A phenylalanine on a strand of guanylate kinase from sordariomyceta is the most distinctive residue of this target site, which also includes a glycine-rich loop and a charged helix. Every structure and binding outcome here is computed, not measured.

Target sequence: MAPLPPTTNPIIISGPSGVGKGTLYKLLLERHPSVFCTSISHTTRDPRPGETRDVDYYYTDMATFEKMIEEGGFVEHAKFGGNRYGTSRKMIEEMQGKGRVVVLDIEMEGVKQIHASPLSARYIFISPPSPALETLEKRLRGRGTEKEESIQKRLAQAKNEIEYSKTEGVHDIVIVNDDLEAAYKEMEDFIFGRGQKTQEQDARDGGKAGESVLD

Starting minibinder: MSEFSETERALLEFLRRRYGPEFVAEIEEQGPGALRNLVRYLNLLADAENPSEKEAVQDFFEEYN

This is the structural model for those sequences.
């Protein structure tokens, strides 16, 4: 197909709660369903009725999961409810071999894990419009039912995420989501190499603006 | 110990019914961050079987959108 990304490297999307990253993620999958795919996680949890092995999850026992951790088999993993979950390098490589681009909606701690792994990925941070924390605070308070302690903890987390996003070399692009279609177009152009990945970093790569991420 | 929003508490009640009280107790002990990390690994919409559960999942995704 004519509109293919220049690379099958996975796409890592992150951003604070309430920024609209889930909508952007969903639009990408809806508009290019033959290019992008979601991940299939490994879990130590037993299969539930209605779940299909190798479709919903790769199921494994705790000992095997932990051995995979030791061998560097996960690009990121976490523990919840007495069970482990993770994104395997092998799953990503298998999708890449099929010409698919895995898209991961990953919060800050997962982003740090993936950076520490040998995985080559492209990192997108979705930011609220300036002033970022005021924008998020208005949304949280607008619900009218959250306790002040909860609001403050959520804002503190968002502040950490926004501060981390400014760390040099962490994200390939920061997209401000003020107008959804404009943010989506900016994201799509980055992914497909139609505005070059570093236009905010180095305008001197001007010859790459329409073609730079080809290959 | 109400660190969780009303939307998050509704999701926890759904998770308690589907995954059991021990699963939820561990999440409650770790706090809202643990719950937010779960969305990457659970098939929440597929696990929701009735309109109330689907609404709880959809409200959660909208909050974390």
């Amino acid at each position: 197909m004519a509109p293919l990304p220049p690379t099958t490297n996975p796409i890592i999307i992150s951003g604070p709660s309430g920024v609209g990253k889930g909508t952007l993620y969903k639009l990408l999958l809806e508009r290019h369903p033959s290019v992008f795919c979601t991940s299939i996680s490994h879990t130590t949890r037993d299969p539930r009725p209605g779940e299909t092995r190798d479709v919903d999850y790769y199921y494994t026992d705790m000992a095997t999961f932990e051995k995979m951790i030791e061998e560097g088999g996960f690009v990121e993993h976490a523990k919840f409810g007495g069970n482990r979950y993770g994104t395997s390098r092998k799953m990503i490589e298998e999708m890449q071999g099929k010409g698919r681009v895995v898209v991961l909606d990953i919060e800050m701690e997962g982003v740090k894990q993936i950076h520490a792994s040998p995985l080559s990925a492209r990192y997108i941070f979705i930011s609220p419009p300036s002033p970022a924390l005021e924008t998020l605070e208005k949304r949280l308070r607008g619900r009218g039912t959250e306790k002040e302690e909860s609001i403050q903890k959520r804002l503190a987390q968002a502040k950490n995420e926004i501060e981390y996003s400014k760390t040099e070399g962490v994200h390939d692009i920061v997209i401000v989501n003020d107008d959804l279609e404009a943010a989506y177009k900016e994201m799509e152009d980055f992914i497909f190499g139609r505005g070059q990945k570093t236009q905010e970093q180095d305008a001197r790569d001007g010859g790459k603006a329409g073609e730079s991420v080809l290959d | 110990m109400s660190e969780f929003s009303e939307t998050e508490r509704a999701l926890l009640e759904f998770l308690r019914r589907r995954y059991g009280p021990e699963f939820v107790a561990e999440i409650e002990e770790q706090g809202p961050g643990a719950l937010r990390n779960l969305v990457r690994y659970l098939n929440l919409l597929a696990d929701a079987e009735n309109p109330s559960e689907k609404e709880a999942v959809q409200d959660f995704f909208e909050e974390y959108n």

Each design mutates the parent sequence, meaning the best binder so far.

What happens on changing alanine 34 to phenylalanine and glutamate 63 to phenylalanine? Predicted binding is much weaker, so the parent stays. Binder Ala34 grazed target Phe80, and Glu63 formed salt bridges with target Arg143 and Arg154. The variant cannot be placed reliably, leaving the cause open.

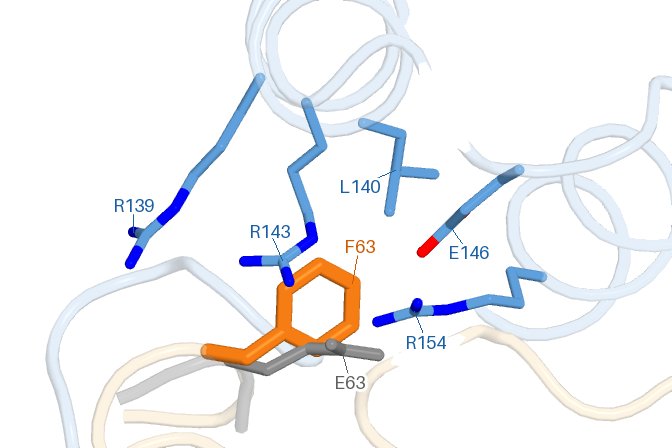
Glutamate 63 to phenylalanine, overlaid on the parent pose, with the old side chain gray, the new orange, and target residues including Arg143 and Arg154 blue. In every panel, a dashed line is a polar contact in that particular model; the description keeps to bonds found in a majority of the models.

What about arginine 36 to tyrosine with tyrosine 41 to phenylalanine? This design is predicted to bind more tightly and becomes the parent. Binder Arg36 sat near target Arg154, whereas Tyr36 rests against target Glu107, plausibly easing repulsion. Binder Phe41 gives up a hydrogen bond to target Glu76 but still lies against it, Tyr85 and Gly86, suggesting the hydroxyl is dispensable.

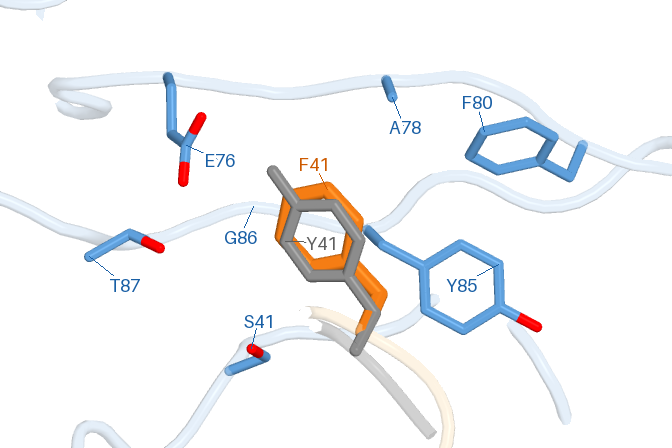
Tyrosine 41 to phenylalanine among target Glu76, Ala78 and Tyr85.

How do phenylalanine 23 to serine and glutamate 63 to tryptophan fare? Predicted binding is stronger, and both carry forward. Binder Ser23 keeps contact with target Phe80. Binder Trp63 replaces a negative charge near target Glu146 with a broad ring against Leu140, Glu146 and Arg154, which may suit that patch better, though neither mutation is tested alone.

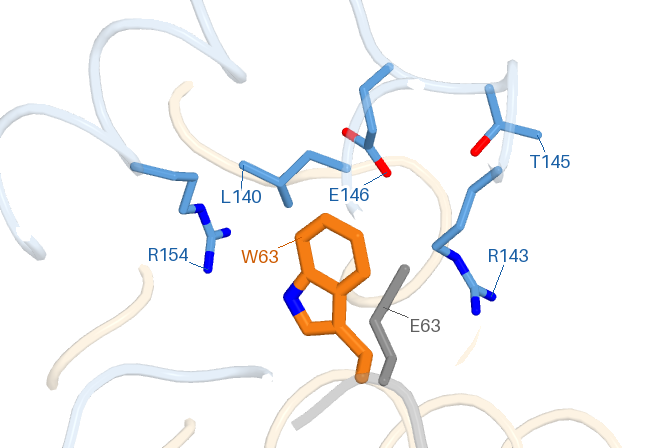
Glutamate 63 to tryptophan beside target Leu140, Glu146 and Arg154.

What follows from tyrosine 19 to leucine, arginine 40 to methionine, leucine 42 to isoleucine and tyrosine 64 to serine? Binding is far less likely, by the model, and none is kept. The old residues met target Phe80, Glu76, Tyr85 and Lys21, respectively. No dependable pose emerges, but methionine cannot reproduce binder Arg40's salt bridge to target Glu76, one possible cost.

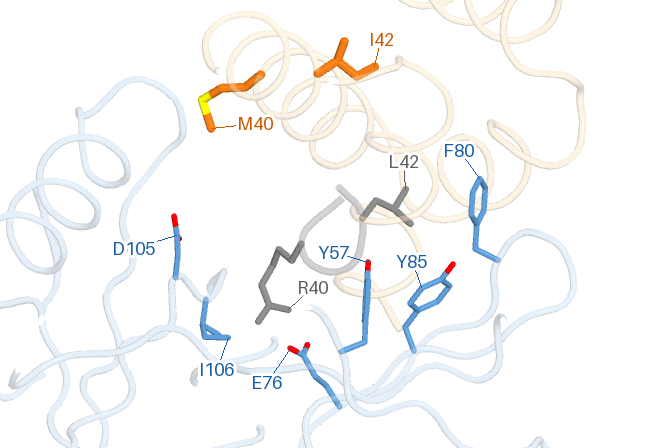
Arginine 40 to methionine and leucine 42 to isoleucine, overlaid on the parent pose near target Glu76 and Tyr85.

What do asparagine 37 to tyrosine and leucine 38 to tryptophan do? The design is predicted to bind more weakly and is dropped. On the binder's third helix, Tyr37 gains a hydrogen bond to target His77's backbone, and Trp38 extends contact from target Phe80 to Ala78 and Lys79. These added contacts do not explain the decline.

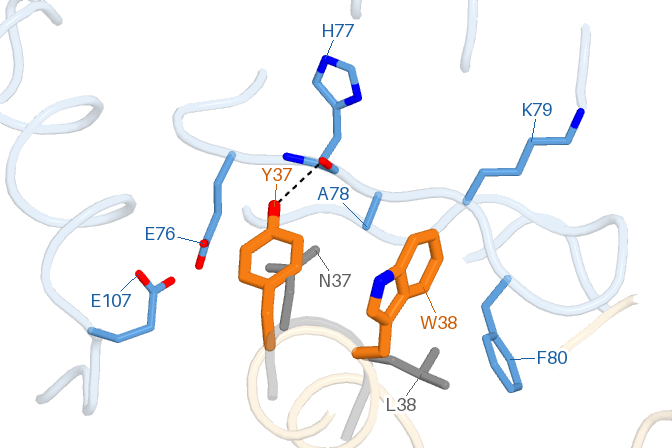
Asparagine 37 to tyrosine and leucine 38 to tryptophan along target His77 to Phe80.

And glutamate 6 to proline, threonine 7 to serine, serine 23 to methionine and tyrosine 64 to glutamate? Predicted binding is much weaker, so the parent stands. The binder shifts: Glu64 leaves target Lys21 for a salt bridge with Arg154, near the like-charged Glu146. Binder Tyr19 loses target Phe80, and Phe41 its bond to target Tyr57, perhaps outweighing the new bridge.

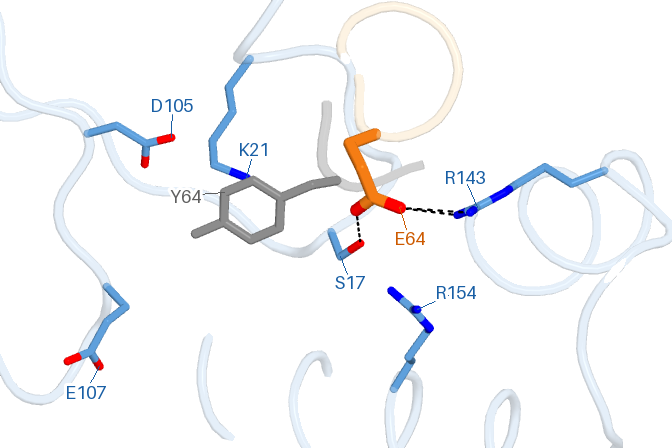
Tyrosine 64 to glutamate with target Ser17, Lys21 and Arg154.

What comes of serine 5 to histidine, glutamate 8 to tyrosine, tryptophan 63 to tyrosine and asparagine 65 to serine? The model finds binding far less likely, and all are discarded. Binder Glu8 and Trp63 engaged target Arg154, while Asn65 hydrogen-bonded along target Val19 to Thr23, at the glycine-rich loop. Either region could be disturbed, but no trustworthy pose settles it.

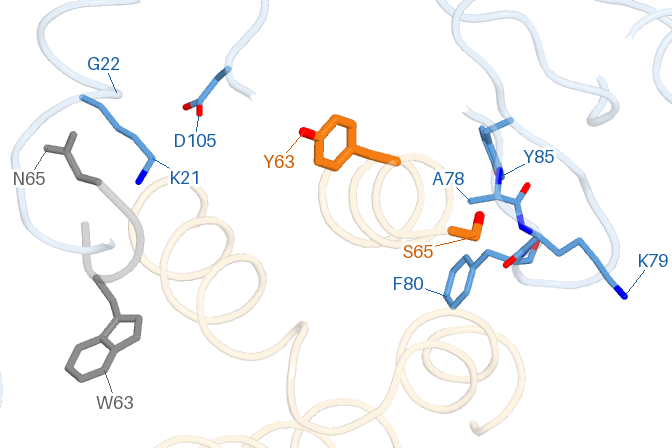
Asparagine 65 to serine and tryptophan 63 to tyrosine, overlaid on the parent pose, with target Lys21, Gly22 and Phe80.

How about isoleucine 27 to leucine, proline 32 to lysine, leucine 42 to isoleucine and asparagine 65 to arginine? Predicted binding is weaker, and the parent remains. Binder Leu27 still meets target Phe80, but Ile42 loses it. Binder Arg65 retains a backbone bond to target Lys21 while shedding those to neighboring residues, suggesting a poorer fit.

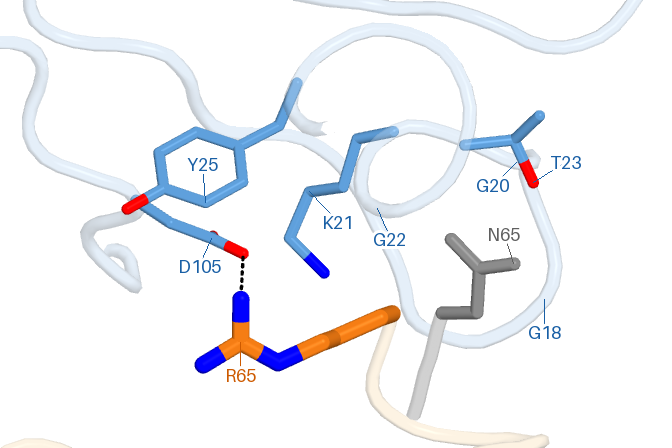
Asparagine 65 to arginine beside target Gly20 to Thr23.

What results from threonine 7 to proline, glycine 33 to serine, leucine 38 to isoleucine and tyrosine 64 to glutamine? The design is predicted to bind more tightly and becomes the parent sequence. Binder Ile38 now reaches target Tyr85 as well as Phe80, and Tyr19 settles against target Arg48. Binder Pro7 and Ser33 make little or no contact, and Gln64 loses its hold on target Lys21. Better hydrophobic packing is a plausible, unproven explanation.

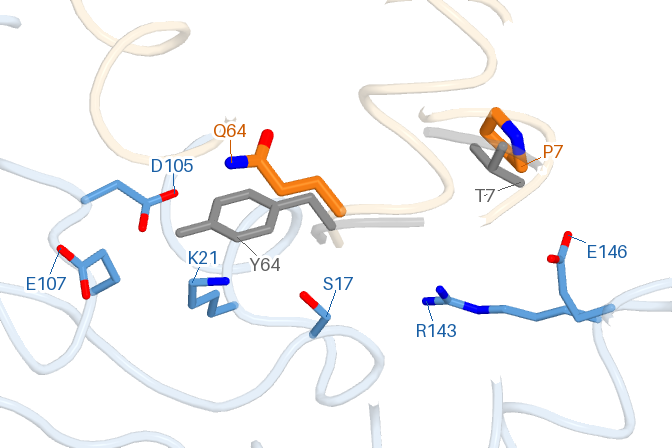
Tyrosine 64 to glutamine and threonine 7 to proline with target Ser17, Lys21 and Glu146.

What of glutamine 64 to tyrosine with asparagine 65 to glutamine? Predicted binding weakens, so neither is kept. Binder Tyr64 regains target Lys21, but the longer Gln65 loses packing against target Gly20 and a bond to Gly22. Binder Ile38 also parts from target Tyr85, which may contribute.

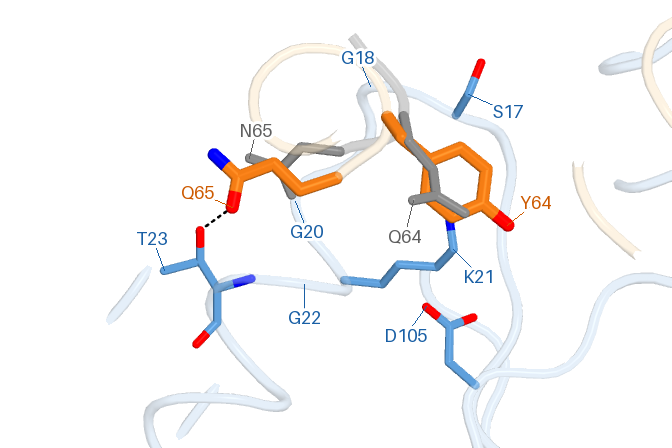
Asparagine 65 to glutamine and glutamine 64 to tyrosine near target Ser17, Lys21 and Thr23.

How does the binder take serine 2 to alanine, glutamate 22 to alanine, asparagine 43 to glycine and tryptophan 63 to aspartate? It is predicted to bind more weakly, and the parent stays. Binder Asp63 trades ring packing for salt bridges to target Arg143 and Arg154, but sits near acidic Glu146. Binder Asn65 loses backbone bonds and Gly43 stops packing against target Tyr57, both possible costs.

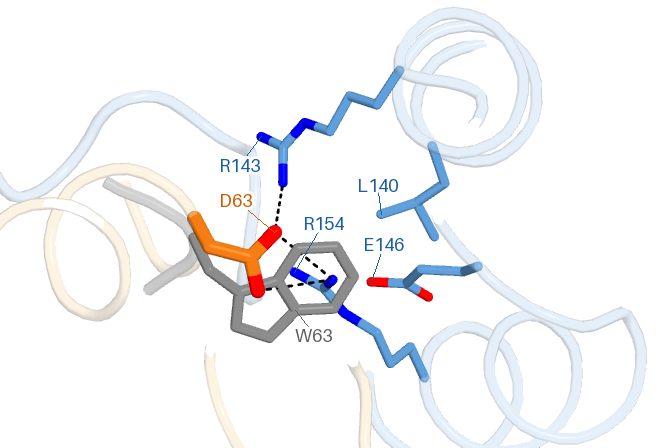
Tryptophan 63 to aspartate among target Arg143, Glu146 and Arg154.

Where do serine 2 to alanine and glutamate 26 to aspartate lead? Predicted binding is about the same, and the parent is retained. Binder Ser2 only brushed target Glu149, and neither new residue makes lasting contact, which probably explains the indifference.

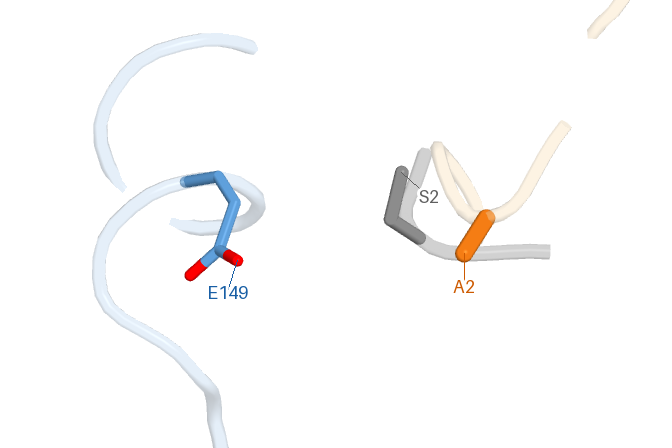
Serine 2 to alanine near target Glu149.

What about arginine 40 to asparagine and tryptophan 63 to arginine? Binding is less likely, by the model, so both are dropped. Binder Asn40 bonds to target Asp105's backbone but forfeits the Glu76 salt bridge and Ile106 contact. Binder Arg63 replaces ring packing with backbone hydrogen bonds, apparently too little compensation.

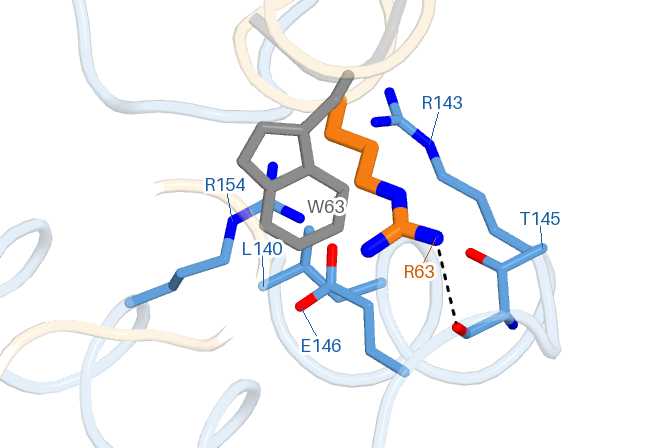
Tryptophan 63 to arginine beside target Arg143, Glu146 and Arg154.

How do leucine 42 to phenylalanine and asparagine 65 to glutamine compare? Predicted binding is much weaker, and the parent holds. Binder Phe42 still touches target Phe80 and Tyr85. However, binder Gln65 shifts its backbone bonds toward target Gly18 and loses its glycine packing, while binder Asp47 loses a salt bridge to target Arg48. These changes may only partly explain so large a drop.

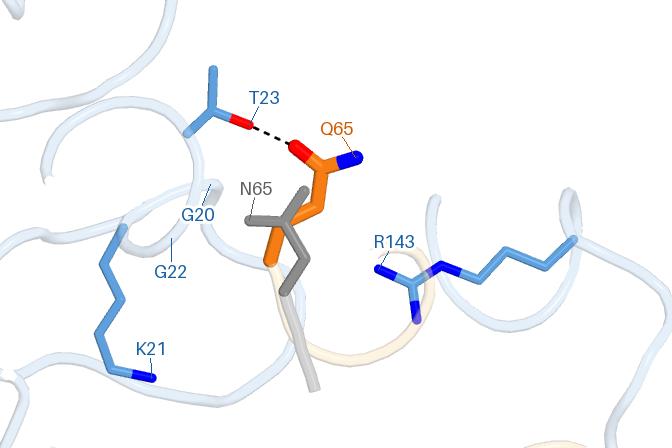
Asparagine 65 to glutamine at target Gly20 to Thr23.

What follows from tyrosine 36 to aspartate and asparagine 43 to lysine? Predicted binding is essentially unchanged, and neither carries forward. Binder Asp36 gains a salt bridge to target Arg154 where tyrosine hardly made contact, and Lys43 keeps target Tyr57 while adding Asp56. The cost of stripping water from these charges may cancel the gains.

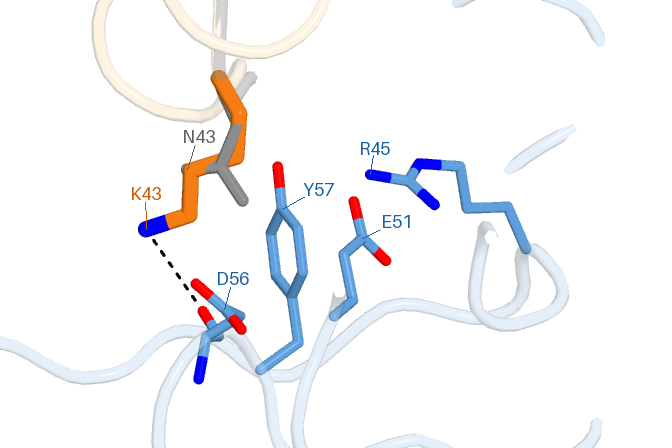
Asparagine 43 to lysine beside target Asp56 and Tyr57.

And glutamate 3 to glutamine, serine 23 to asparagine, phenylalanine 41 to tryptophan and tryptophan 63 to glutamine? Modelled binding stays roughly level, leaving the parent in place. Binder Trp41 adds target Ser41 and His77 to its contacts, and Gln3 leans on target Glu149 and Lys153. Binder Gln63 only skims the patch tryptophan covered, so gains and losses may balance.

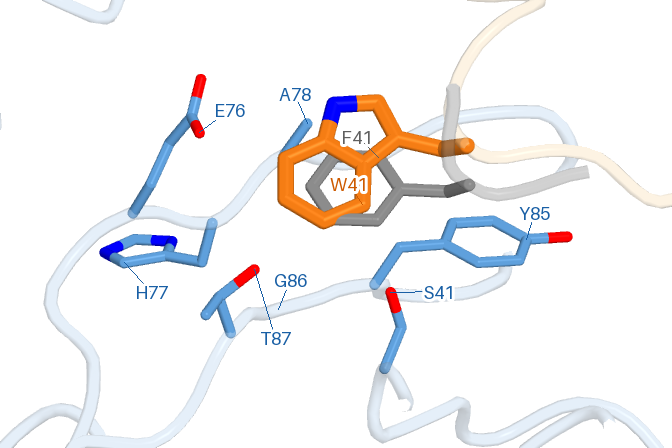
Phenylalanine 41 to tryptophan among target Ser41, Glu76 and Tyr85.

What happens with glutamate 8 to isoleucine, tyrosine 19 to asparagine, isoleucine 38 to threonine and leucine 42 to valine? The design is far less likely to bind, by the model, and is discarded. Binder Tyr19, Ile38 and Leu42 all pressed against target Phe80. Smaller or more polar replacements probably erode that cluster, though no reliable pose shows it.

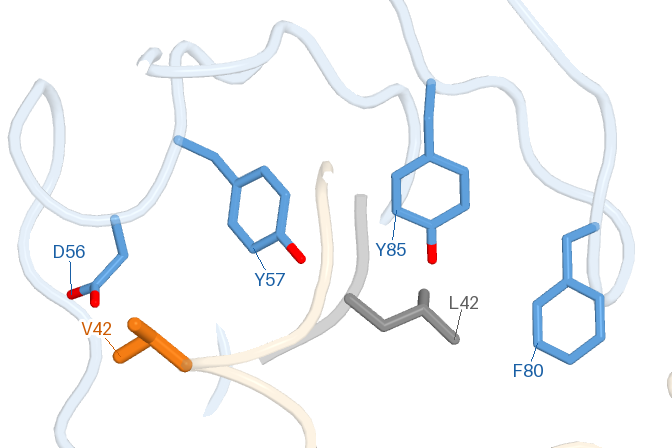
Leucine 42 to valine, overlaid on the parent pose near target Phe80 and Tyr85.

What do asparagine 43 to glycine and leucine 44 to isoleucine bring? Predicted binding is weaker, and neither is kept. Binder Gly43 loses packing and a backbone bond to target Tyr57, while position 44 has no steady partner before or after. Glycine may leave this binder loop too flexible.

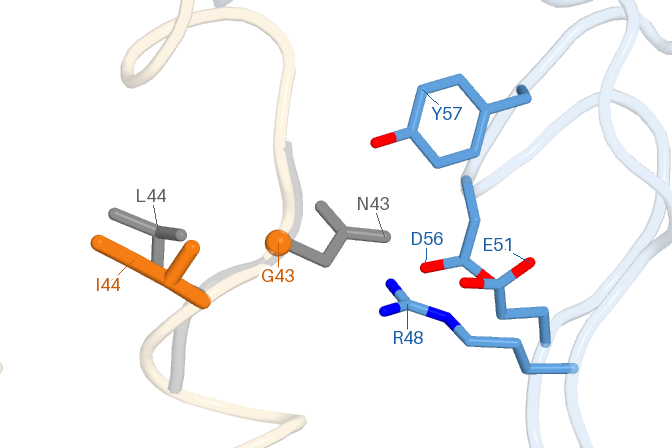
Asparagine 43 to glycine and leucine 44 to isoleucine near target Asp56 and Tyr57.

The best design overall is the ninth, which inherits the mutations of the second and third and is predicted to bind much more tightly than the start.

Its sequence: MSEFSEPERALLEFLRRRYGPESVAEIEEQGPSALYNIVRFLNLLADAENPSEKEAVQDFFEWQN

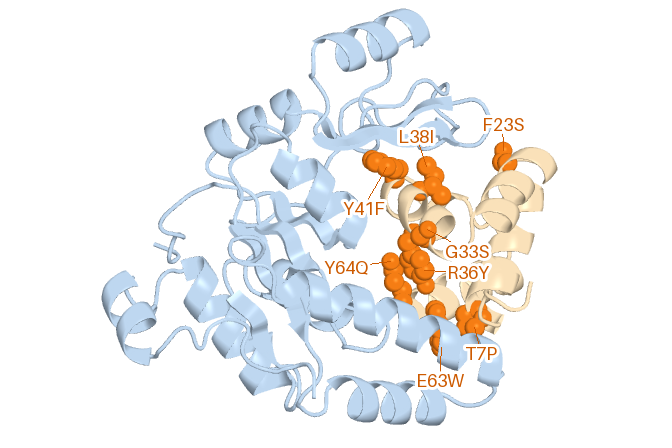
The final complex, with the target pale blue, the binder pale orange and side chains that differ from the start as orange spheres.

The predictions favor a largely hydrophobic cluster around target Phe80 and Tyr85, built from binder Tyr19, Ile27, Ile38, Leu42 and an aromatic ring at 41. They also favor binder Arg40 opposite target Glu76, a compact Asn65 in the target's glycine-rich loop, and tryptophan over a charged residue at 63. They disfavor glycine at binder position 43, bulky rings at 37 and 38 together, and shrinking the cluster, and new salt bridges do not reliably help. Because mutations always come in groups, each single-position preference remains an inference.